# Reviewing an antibody Fv against a ribbon-helix-helix domain

## The target and its site

The target was a ribbon-helix-helix domain-containing protein, a member of a compact fold family best known for DNA-binding proteins. The binder was an antibody Fv, with heavy chain HC and light chain LC. Structures and outcomes alike came from a prediction model's view of the interface, and no experiment has confirmed them.

Target sequence: MCEIYSGAEVELFALKSKSVRIDGVVTSVRLEAVFWKVIEDIASESDISVAEFLTRIYNEVIEKRGEVGNFTSLLRVACTTYLNGGQRISLS

Starting design, HC and then LC: VH: DVQLQESGPSLVKPSQTLSLTCSVTGDDIIFFLLSWIRKFPGNRLEYMGYVTLVGLAHYNPSLKSRISITRDTSKNQYYLDLNSVTTEDTATYYCANLGKGYWGQGTLVTVSA VL: DIVLTQSPATLSVTPGNSVSLSCRASQSVGSNLHWYQQKSHESPRLLIKYDDELESGIPSRFSGSGSGTDFTLSINSVETEDFGMYFCQQSRLRRHTFGGGTKLEIK

Backbone model:
Amino acid sequence: MCEIYSGAEVELFALKSKSVRIDGVVTSVRLEAVFWKVIEDIASESDISVAEFLTRIYNEVIEKRGEVGNFTSLLRVACTTYLNGGQRISLS
Amino acid sequence: DVQLQESGPSLVKPSQTLSLTCSVTGDDIIFFLLSWIRKFPGNRLEYMGYVTLVGLAHYNPSLKSRISITRDTSKNQYYLDLNSVTTEDTATYYCANLGKGYWGQGTLVTVSA
Amino acid sequence: DIVLTQSPATLSVTPGNSVSLSCRASQSVGSNLHWYQQKSHESPRLLIKYDDELESGIPSRFSGSGSGTDFTLSINSVETEDFGMYFCQQSRLRRHTFGGGTKLEIK
């Protein structure tokens, strides 16, 4: 655990931005690289694109709560929930 | 505290559709992962499928042609439909969040003429 | 699919003795192997997650070990409440699979 943070932590925390269209609105999403990898895994598991995954999550939260709030925070929670579903993530 | 509760008919006739509901209390299911598992009379467990964070399902290939798993986040519920049942579908059906170790109490469904 | 093979199918033990239950996977699951207990008329109960991590509230007489394809659940000094079915389950693939179970019964 500590070795990961000291040896390769820059790559895990590298911020990456992606522009995605959500219901006709282009939205910029900025997340640490480790979370993009988790999102890619989730999308691949469901046979959908990352863009479609983001759109589905966004719309589901709107339907349930009426608003999204901090979308990147919600995405990190989704990633953590996915990992807590019994799969440990590998970045290699 | 999180609780999962299965509900639905206890008796289903062959060739009909088995329909079950899993109700979740104590947590919001928007970021919840849920699996359906069944236990046959011989104590064998079979994974049936699960629902991803975006409400899309993945199924055990042995059931793929007959199974549908959906959810409604506004009701905090998941649904299982198993079509064209036979007596071999007689089992106790569970909903579970396997990663967190939460299981429903199970509901016995008997398929009999 | 990853097949999990549990042995023995039935294990008879006198309370106070220690036992080990085996689970073998058809391909490596890394540390993504979990152990459940199920007593009659009850839902499965998570004991050990990720090979060797004891679930909160589970007695320390339970422990897990192994790696890759060969896993063991150990129970030191079996108590009368420990009798029942034990299942391993893998989460390496999202098509989660269960072993056939080991029945732990009083000798």

Numbering runs sequentially along each chain. The target site combined two surfaces. One was helical, with greasy residues (I42, F53, I57, L74, V77, A78) beside charged ones (E45, R56, E60, K64). The other was a loop stretch, G85 to R88, rich in backbone and polar groups. The model could not place the starting design with confidence, so it offered no contacts to reason from.

## CDR-H1, CDR-H2 and the tip of CDR-H3

The first candidate carried HC L33A in CDR-H1 and HC G99K in CDR-H3. Computed against the starting design, the outcome was negative for binding. Neither version had a trustworthy pose, so the contacts cannot explain the drop. Alanine does offer less greasy surface than leucine, but that is only a general point. The starting design was kept.

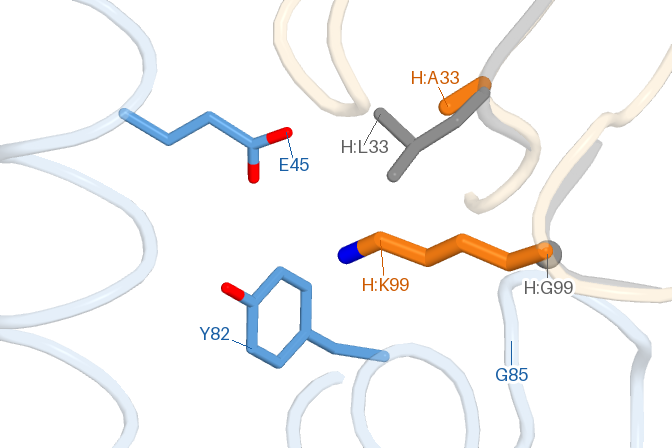
HC L33A and G99K, with old side chains in gray, new ones in orange and target residues E45, Y82 and G85 in blue; the old binder is laid onto the new pose. Only one of the repeated predictions is pictured each time, with dashes for its possible hydrogen bonds; the discussion ignores those that don't recur across predictions.

The next candidate carried HC I30L in CDR-H1 and HC L53M in CDR-H2. These swaps were predicted to render the binder stickier toward the target, and they were carried forward. A confident pose now appeared: L30 lay against target E60, and M53 against target I42, A78, T81 and Y82. Methionine's long, flexible, greasy side chain plausibly suited that mostly nonpolar patch, though the two swaps were not separated.

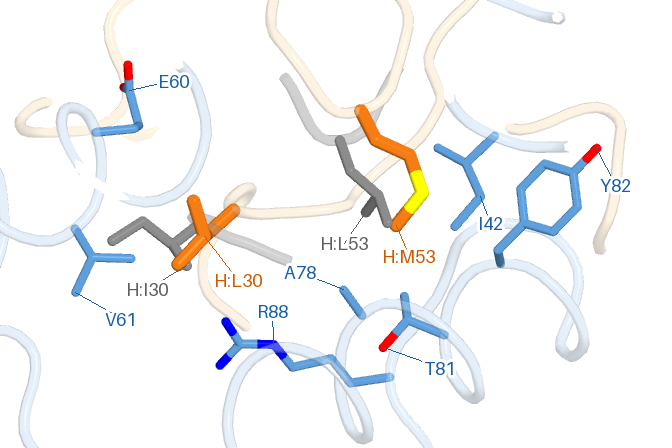
HC I30L and L53M near target residues I42, E60, V61, A78, T81, Y82 and R88.

Three swaps followed together: HC L33F in CDR-H1, HC T52N in CDR-H2 and HC G99S in CDR-H3. For binding to the target, the set was predicted to be beneficial, and it became the best design so far. L33 had touched target G86 and shared a backbone-to-backbone hydrogen bond with it. F33 kept both and added contact with target Y82 and G85. N52 held the hydrogen bond to target S46 that T52 had made, while S99 settled more firmly against target G85. HC R71 also gained a salt bridge with target E60. The larger aromatic surface at 33 may have helped, but the set gives no way to apportion credit.

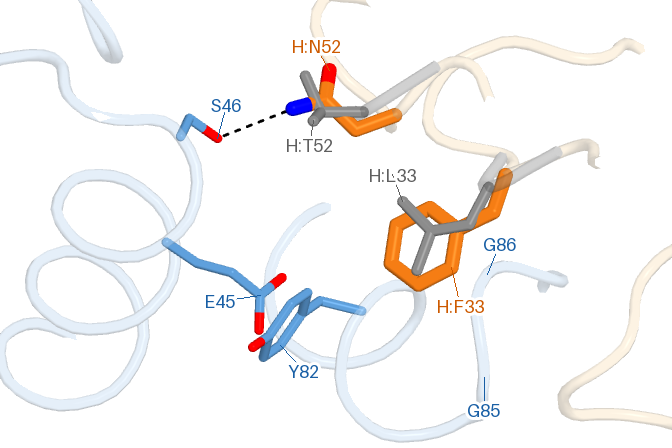
HC L33F and T52N beside target residues E45, S46, Y82, G85 and G86.

## CDR-H2 against the helix, with CDR-H1 and CDR-H3 alongside

HC L56I in CDR-H2 came with HC G101D in CDR-H3. Predicted affinity versus the best design so far was lower, and the pair was dropped. L56 had rested on target I48 and R56; I56 kept both and added S46. Position 101 had no steady contact before or after. Elsewhere, HC N97 lost its hydrogen bond to the backbone of target G85, and F33 lost its contact with G85. Other contacts were gained, so the picture does not settle the cause.

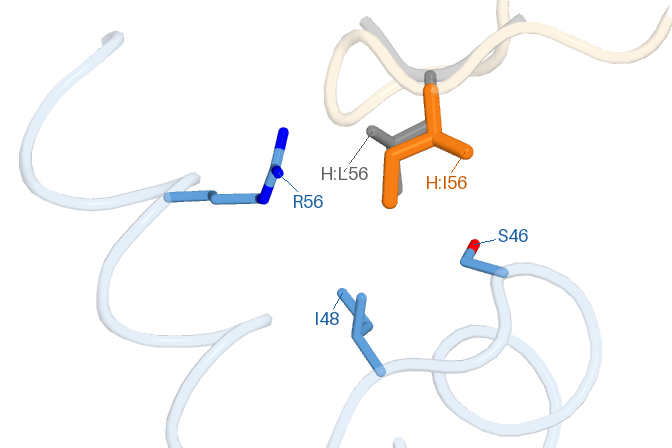
HC L56I facing target residues S46, I48 and R56.

HC F33H in CDR-H1 was then paired with HC L56W in CDR-H2. In complex with the target, this was predicted to be a strongly affinity-reducing change, and it was not kept. F33 had covered target Y82, G85 and G86, and L56 had covered I48 and R56; afterwards the model had no reliable placement at all. Histidine is more polar than phenylalanine and tryptophan much bulkier than leucine, so either could have been at fault.

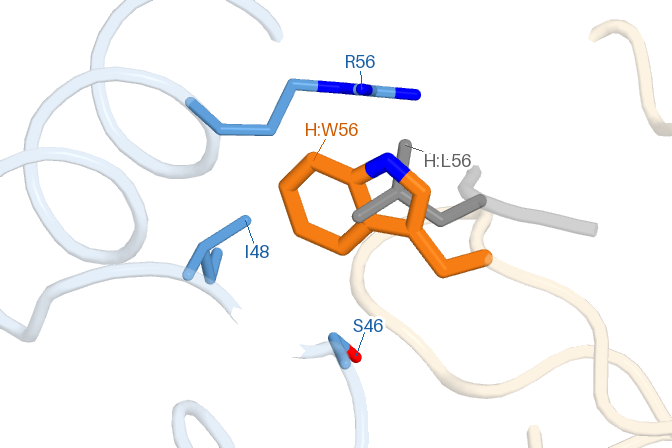
HC L56W set against target residues S46, I48 and R56.

HC F31L in CDR-H1 was joined by HC M53L in CDR-H2. Computed against the best design so far, the outcome was heavily negative for binding, and the pair was set aside. F31 had sat among target I57, L74, V77, A78 and T81, and M53 among I42, F53, A78 and Y82. Each leucine touched only A78. Leucine lacks phenylalanine's ring and methionine's length, which probably left the greasy surface poorly covered.

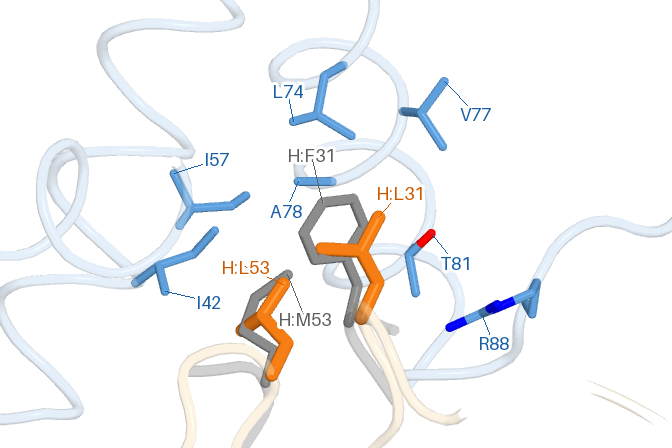
HC F31L and M53L over target residues I42, I57, L74, V77, A78, T81 and R88.

HC L56M in CDR-H2 was tried with HC S99T in CDR-H3. The swaps were predicted to render the binder less sticky toward the target, and they were not kept. M56 touched the same target residues, I48 and R56, as L56 had. T99 traded contact with target G85 for a hydrogen bond to its backbone. Meanwhile HC L30 lost its backbone hydrogen bond to target R88, and HC K100 its contact with Q87. That weaker hold on the loop may have contributed.

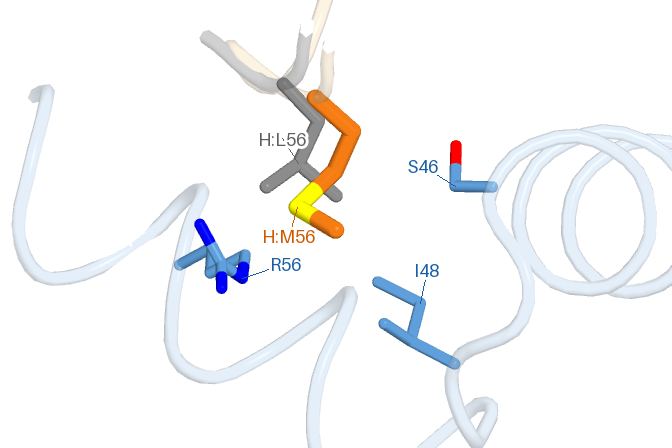
HC L56M with target residues S46, I48 and R56.

HC G55N in CDR-H2 came with HC L98T in CDR-H3. For binding to the target, the pair was predicted to be beneficial, and it became the new best design so far. G55 had made no steady contact; N55 made only a light one with target R56 and E60. Position 98 touched nothing steadily in either version. F31 reached target V61, M53 reached I57, and the backbone of HC V54 hydrogen-bonded to R56. These indirect gains may matter more than the new side chains themselves.

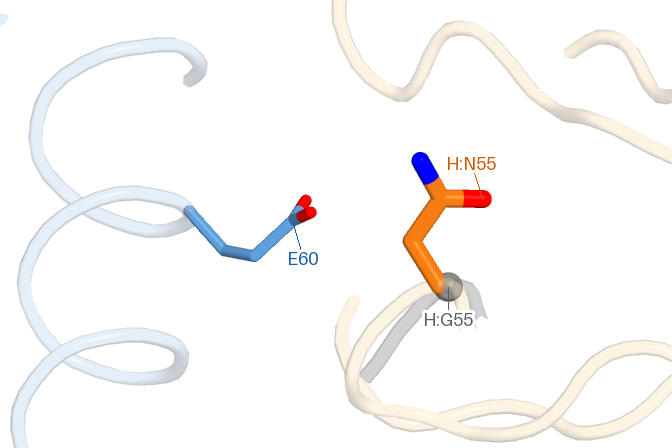
HC G55N near target residue E60.

## CDR-H3 and the light-chain arginine

HC N97R in CDR-H3 was combined with LC R94K in CDR-L3. Predicted affinity versus the best design so far was lower, and the pair was dropped. N97 had hydrogen-bonded to the backbone of target G85, whereas R97 only grazed G86. LC R94 had formed a salt bridge with target E45 and also engaged Y82. K94 kept the positive charge but directed its salt bridge to D47 and lost Y82. Charge alone may therefore not replace arginine here, though the HC swap clouds the comparison.

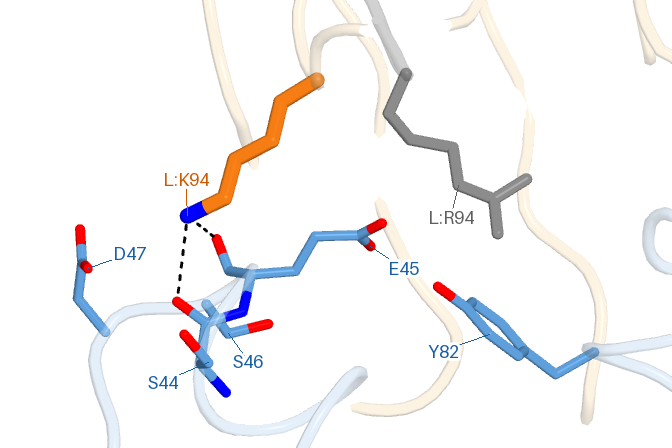
LC R94K among target residues S44, E45, S46, D47 and Y82.

HC Y102T in CDR-H3 was paired with LC R94F in CDR-L3. In complex with the target, this was predicted to be a strongly affinity-reducing change, and it was not kept. Y102 had rested on target Q87; T102 hydrogen-bonded to it instead. F94 still touched target E45 but, being uncharged, could not keep the salt bridge, a likely part of the loss.

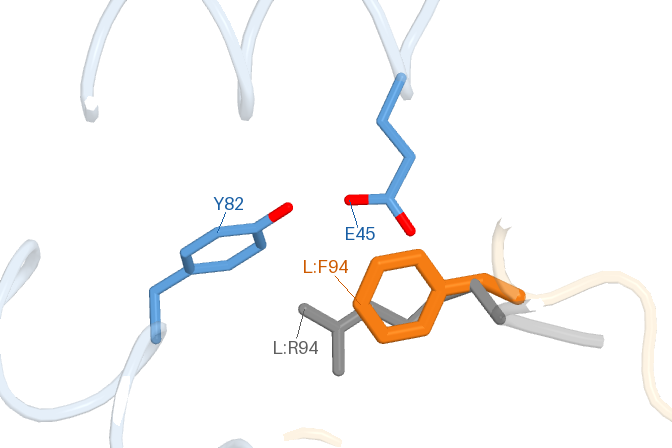
LC R94F beside target residues E45 and Y82.

## CDR-H1 at the loop, CDR-H2 and the light chain

HC F32K in CDR-H1 came with HC L56I in CDR-H2. Computed against the best design so far, the outcome was flat for binding, so that design stayed in place. F32 had covered target T81, Q87 and R88; K32 kept only T81. HC D27 and D28 lost their salt bridges with target R88, while D28 gained others with K64 and R65. This exchange of charge contacts may explain the near-even result.

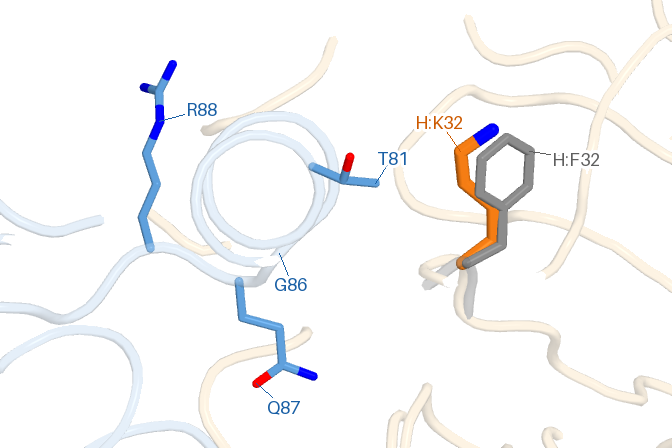
HC F32K by target residues T81, G86, Q87 and R88.

HC H58K in CDR-H2 was joined by LC R95L in CDR-L3. The swaps were predicted to render the binder stickier toward the target, and they were carried forward. H58 had only brushed target E45 and S46, whereas K58 formed a salt bridge with target D47, a sensible match of opposite charges. LC position 95 had no steady contact either way, so its share is unclear.

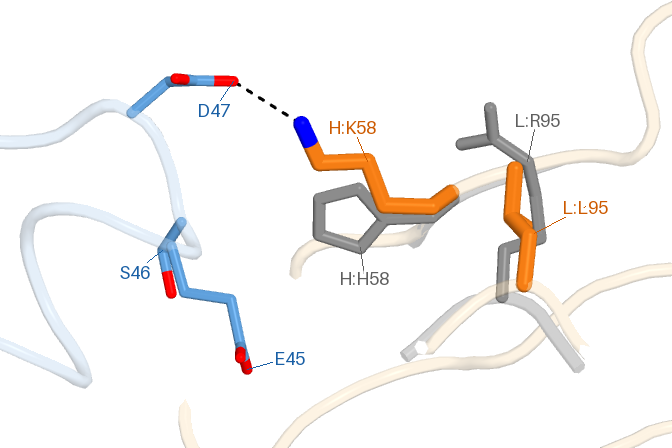
HC H58K and LC R95L around target residues E45, S46 and D47.

HC F32K returned, now with LC L93T in CDR-L3. For binding to the target, the pair was predicted to be harmful, and it was dropped. K32 gave up target Q87 and R88 for T81, and T93 added only a faint touch on Q87. The D27 salt bridge with R88 disappeared, as did the backbone hydrogen bonds from HC D28 and L30 to R88. Placing a positive lysine near positive R88 may have been unfavorable.

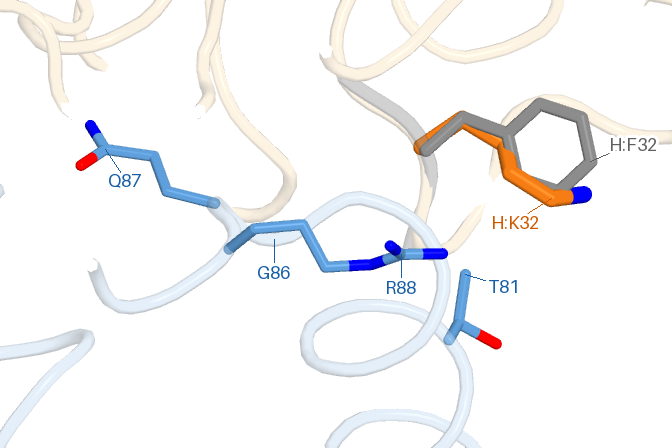
HC F32K, tried with LC L93T, near target residues T81, G86, Q87 and R88.

HC F32K was also tested with LC E53T in CDR-L2. Predicted affinity versus the best design so far was lower, and the pair was not kept. Here K32 still touched target Q87 and R88, as F32 had, and added T81, while LC position 53 made no steady contact in either form. D28 again lost its salt bridge with R88, so the same clash of like charges is a possible reason.

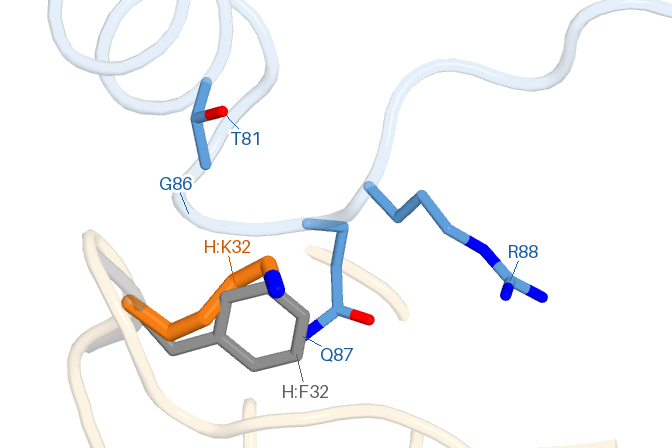
HC F32K, tried with LC E53T, near target residues T81, G86, Q87 and R88.

HC F31L in CDR-H1 was grouped with HC N52D and M53L in CDR-H2. In complex with the target, this was predicted to be a strongly affinity-reducing change, and the set was dropped. L31 kept only V77 and A78 of the broad target patch F31 had covered. L53 lost I42, F53 and I57. D52 gave up its hydrogen bond to target S46 for contacts with Y82, and K58 lost its salt bridge with D47. Reduced greasy coverage again seems a likely factor.

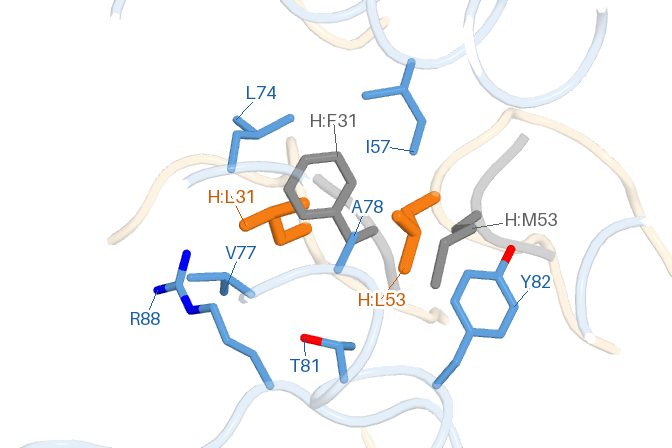
HC F31L and M53L over target residues I57, L74, V77, A78, T81, Y82 and R88.

## The complete interface

The best design overall was the one carrying HC H58K and LC R95L on top of the earlier retained swaps. It was predicted to bind far better than the starting design, with a confident pose.

Best design, HC and then LC: VH: DVQLQESGPSLVKPSQTLSLTCSVTGDDILFFFLSWIRKFPGNRLEYMGYVNMVNLAKYNPSLKSRISITRDTSKNQYYLDLNSVTTEDTATYYCANTSKGYWGQGTLVTVSA VL: DIVLTQSPATLSVTPGNSVSLSCRASQSVGSNLHWYQQKSHESPRLLIKYDDELESGIPSRFSGSGSGTDFTLSINSVETEDFGMYFCQQSRLRLHTFGGGTKLEIK

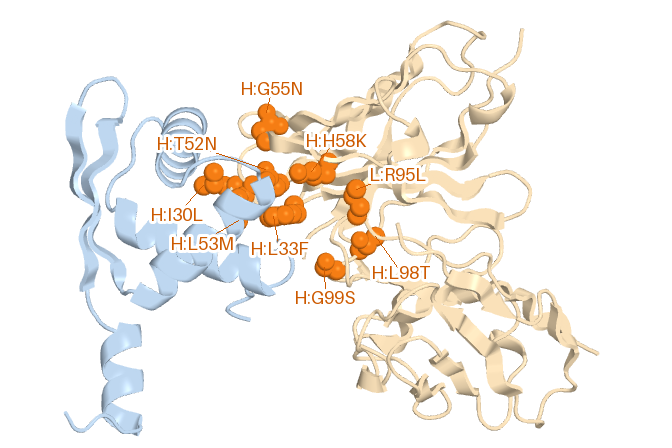
The whole complex, with the target in pale blue, the binder in pale orange and the side chains that differ from the start as orange spheres.

## What this target wants from a binder

The predictions favor a heavy-chain-led interface anchored by broad greasy side chains. HC F31 and M53 cover the helical patch around target I57 and A78. Leucine at both positions was strongly disfavored each time, although the two were never separated. HC F33 suits the surface at target Y82 and G86; histidine there fared badly, but only alongside L56W. At HC 56, leucine remains the safest choice: isoleucine, methionine and tryptophan never improved the prediction, though each came with another swap.

Around that core, charge and polarity should match the target. The predictions favor lysine at HC 58 facing D47, arginine at LC 94 facing E45, and asparagine at HC 52 facing S46. HC D27 and D28 pair with R88, and phenylalanine at HC 32 sits beside them. Lysine at 32 ranged from neutral to harmful, always in company. In CDR-H3, N97, S99, K100 and Y102 hold the loop from N84 to Q87, and the swaps tried at 97, 99 and 102 in the confidently placed designs gave no gain.

What to avoid, on this evidence, is trimming the greasy core, removing the charge at LC 94, or adding positive charge near R88.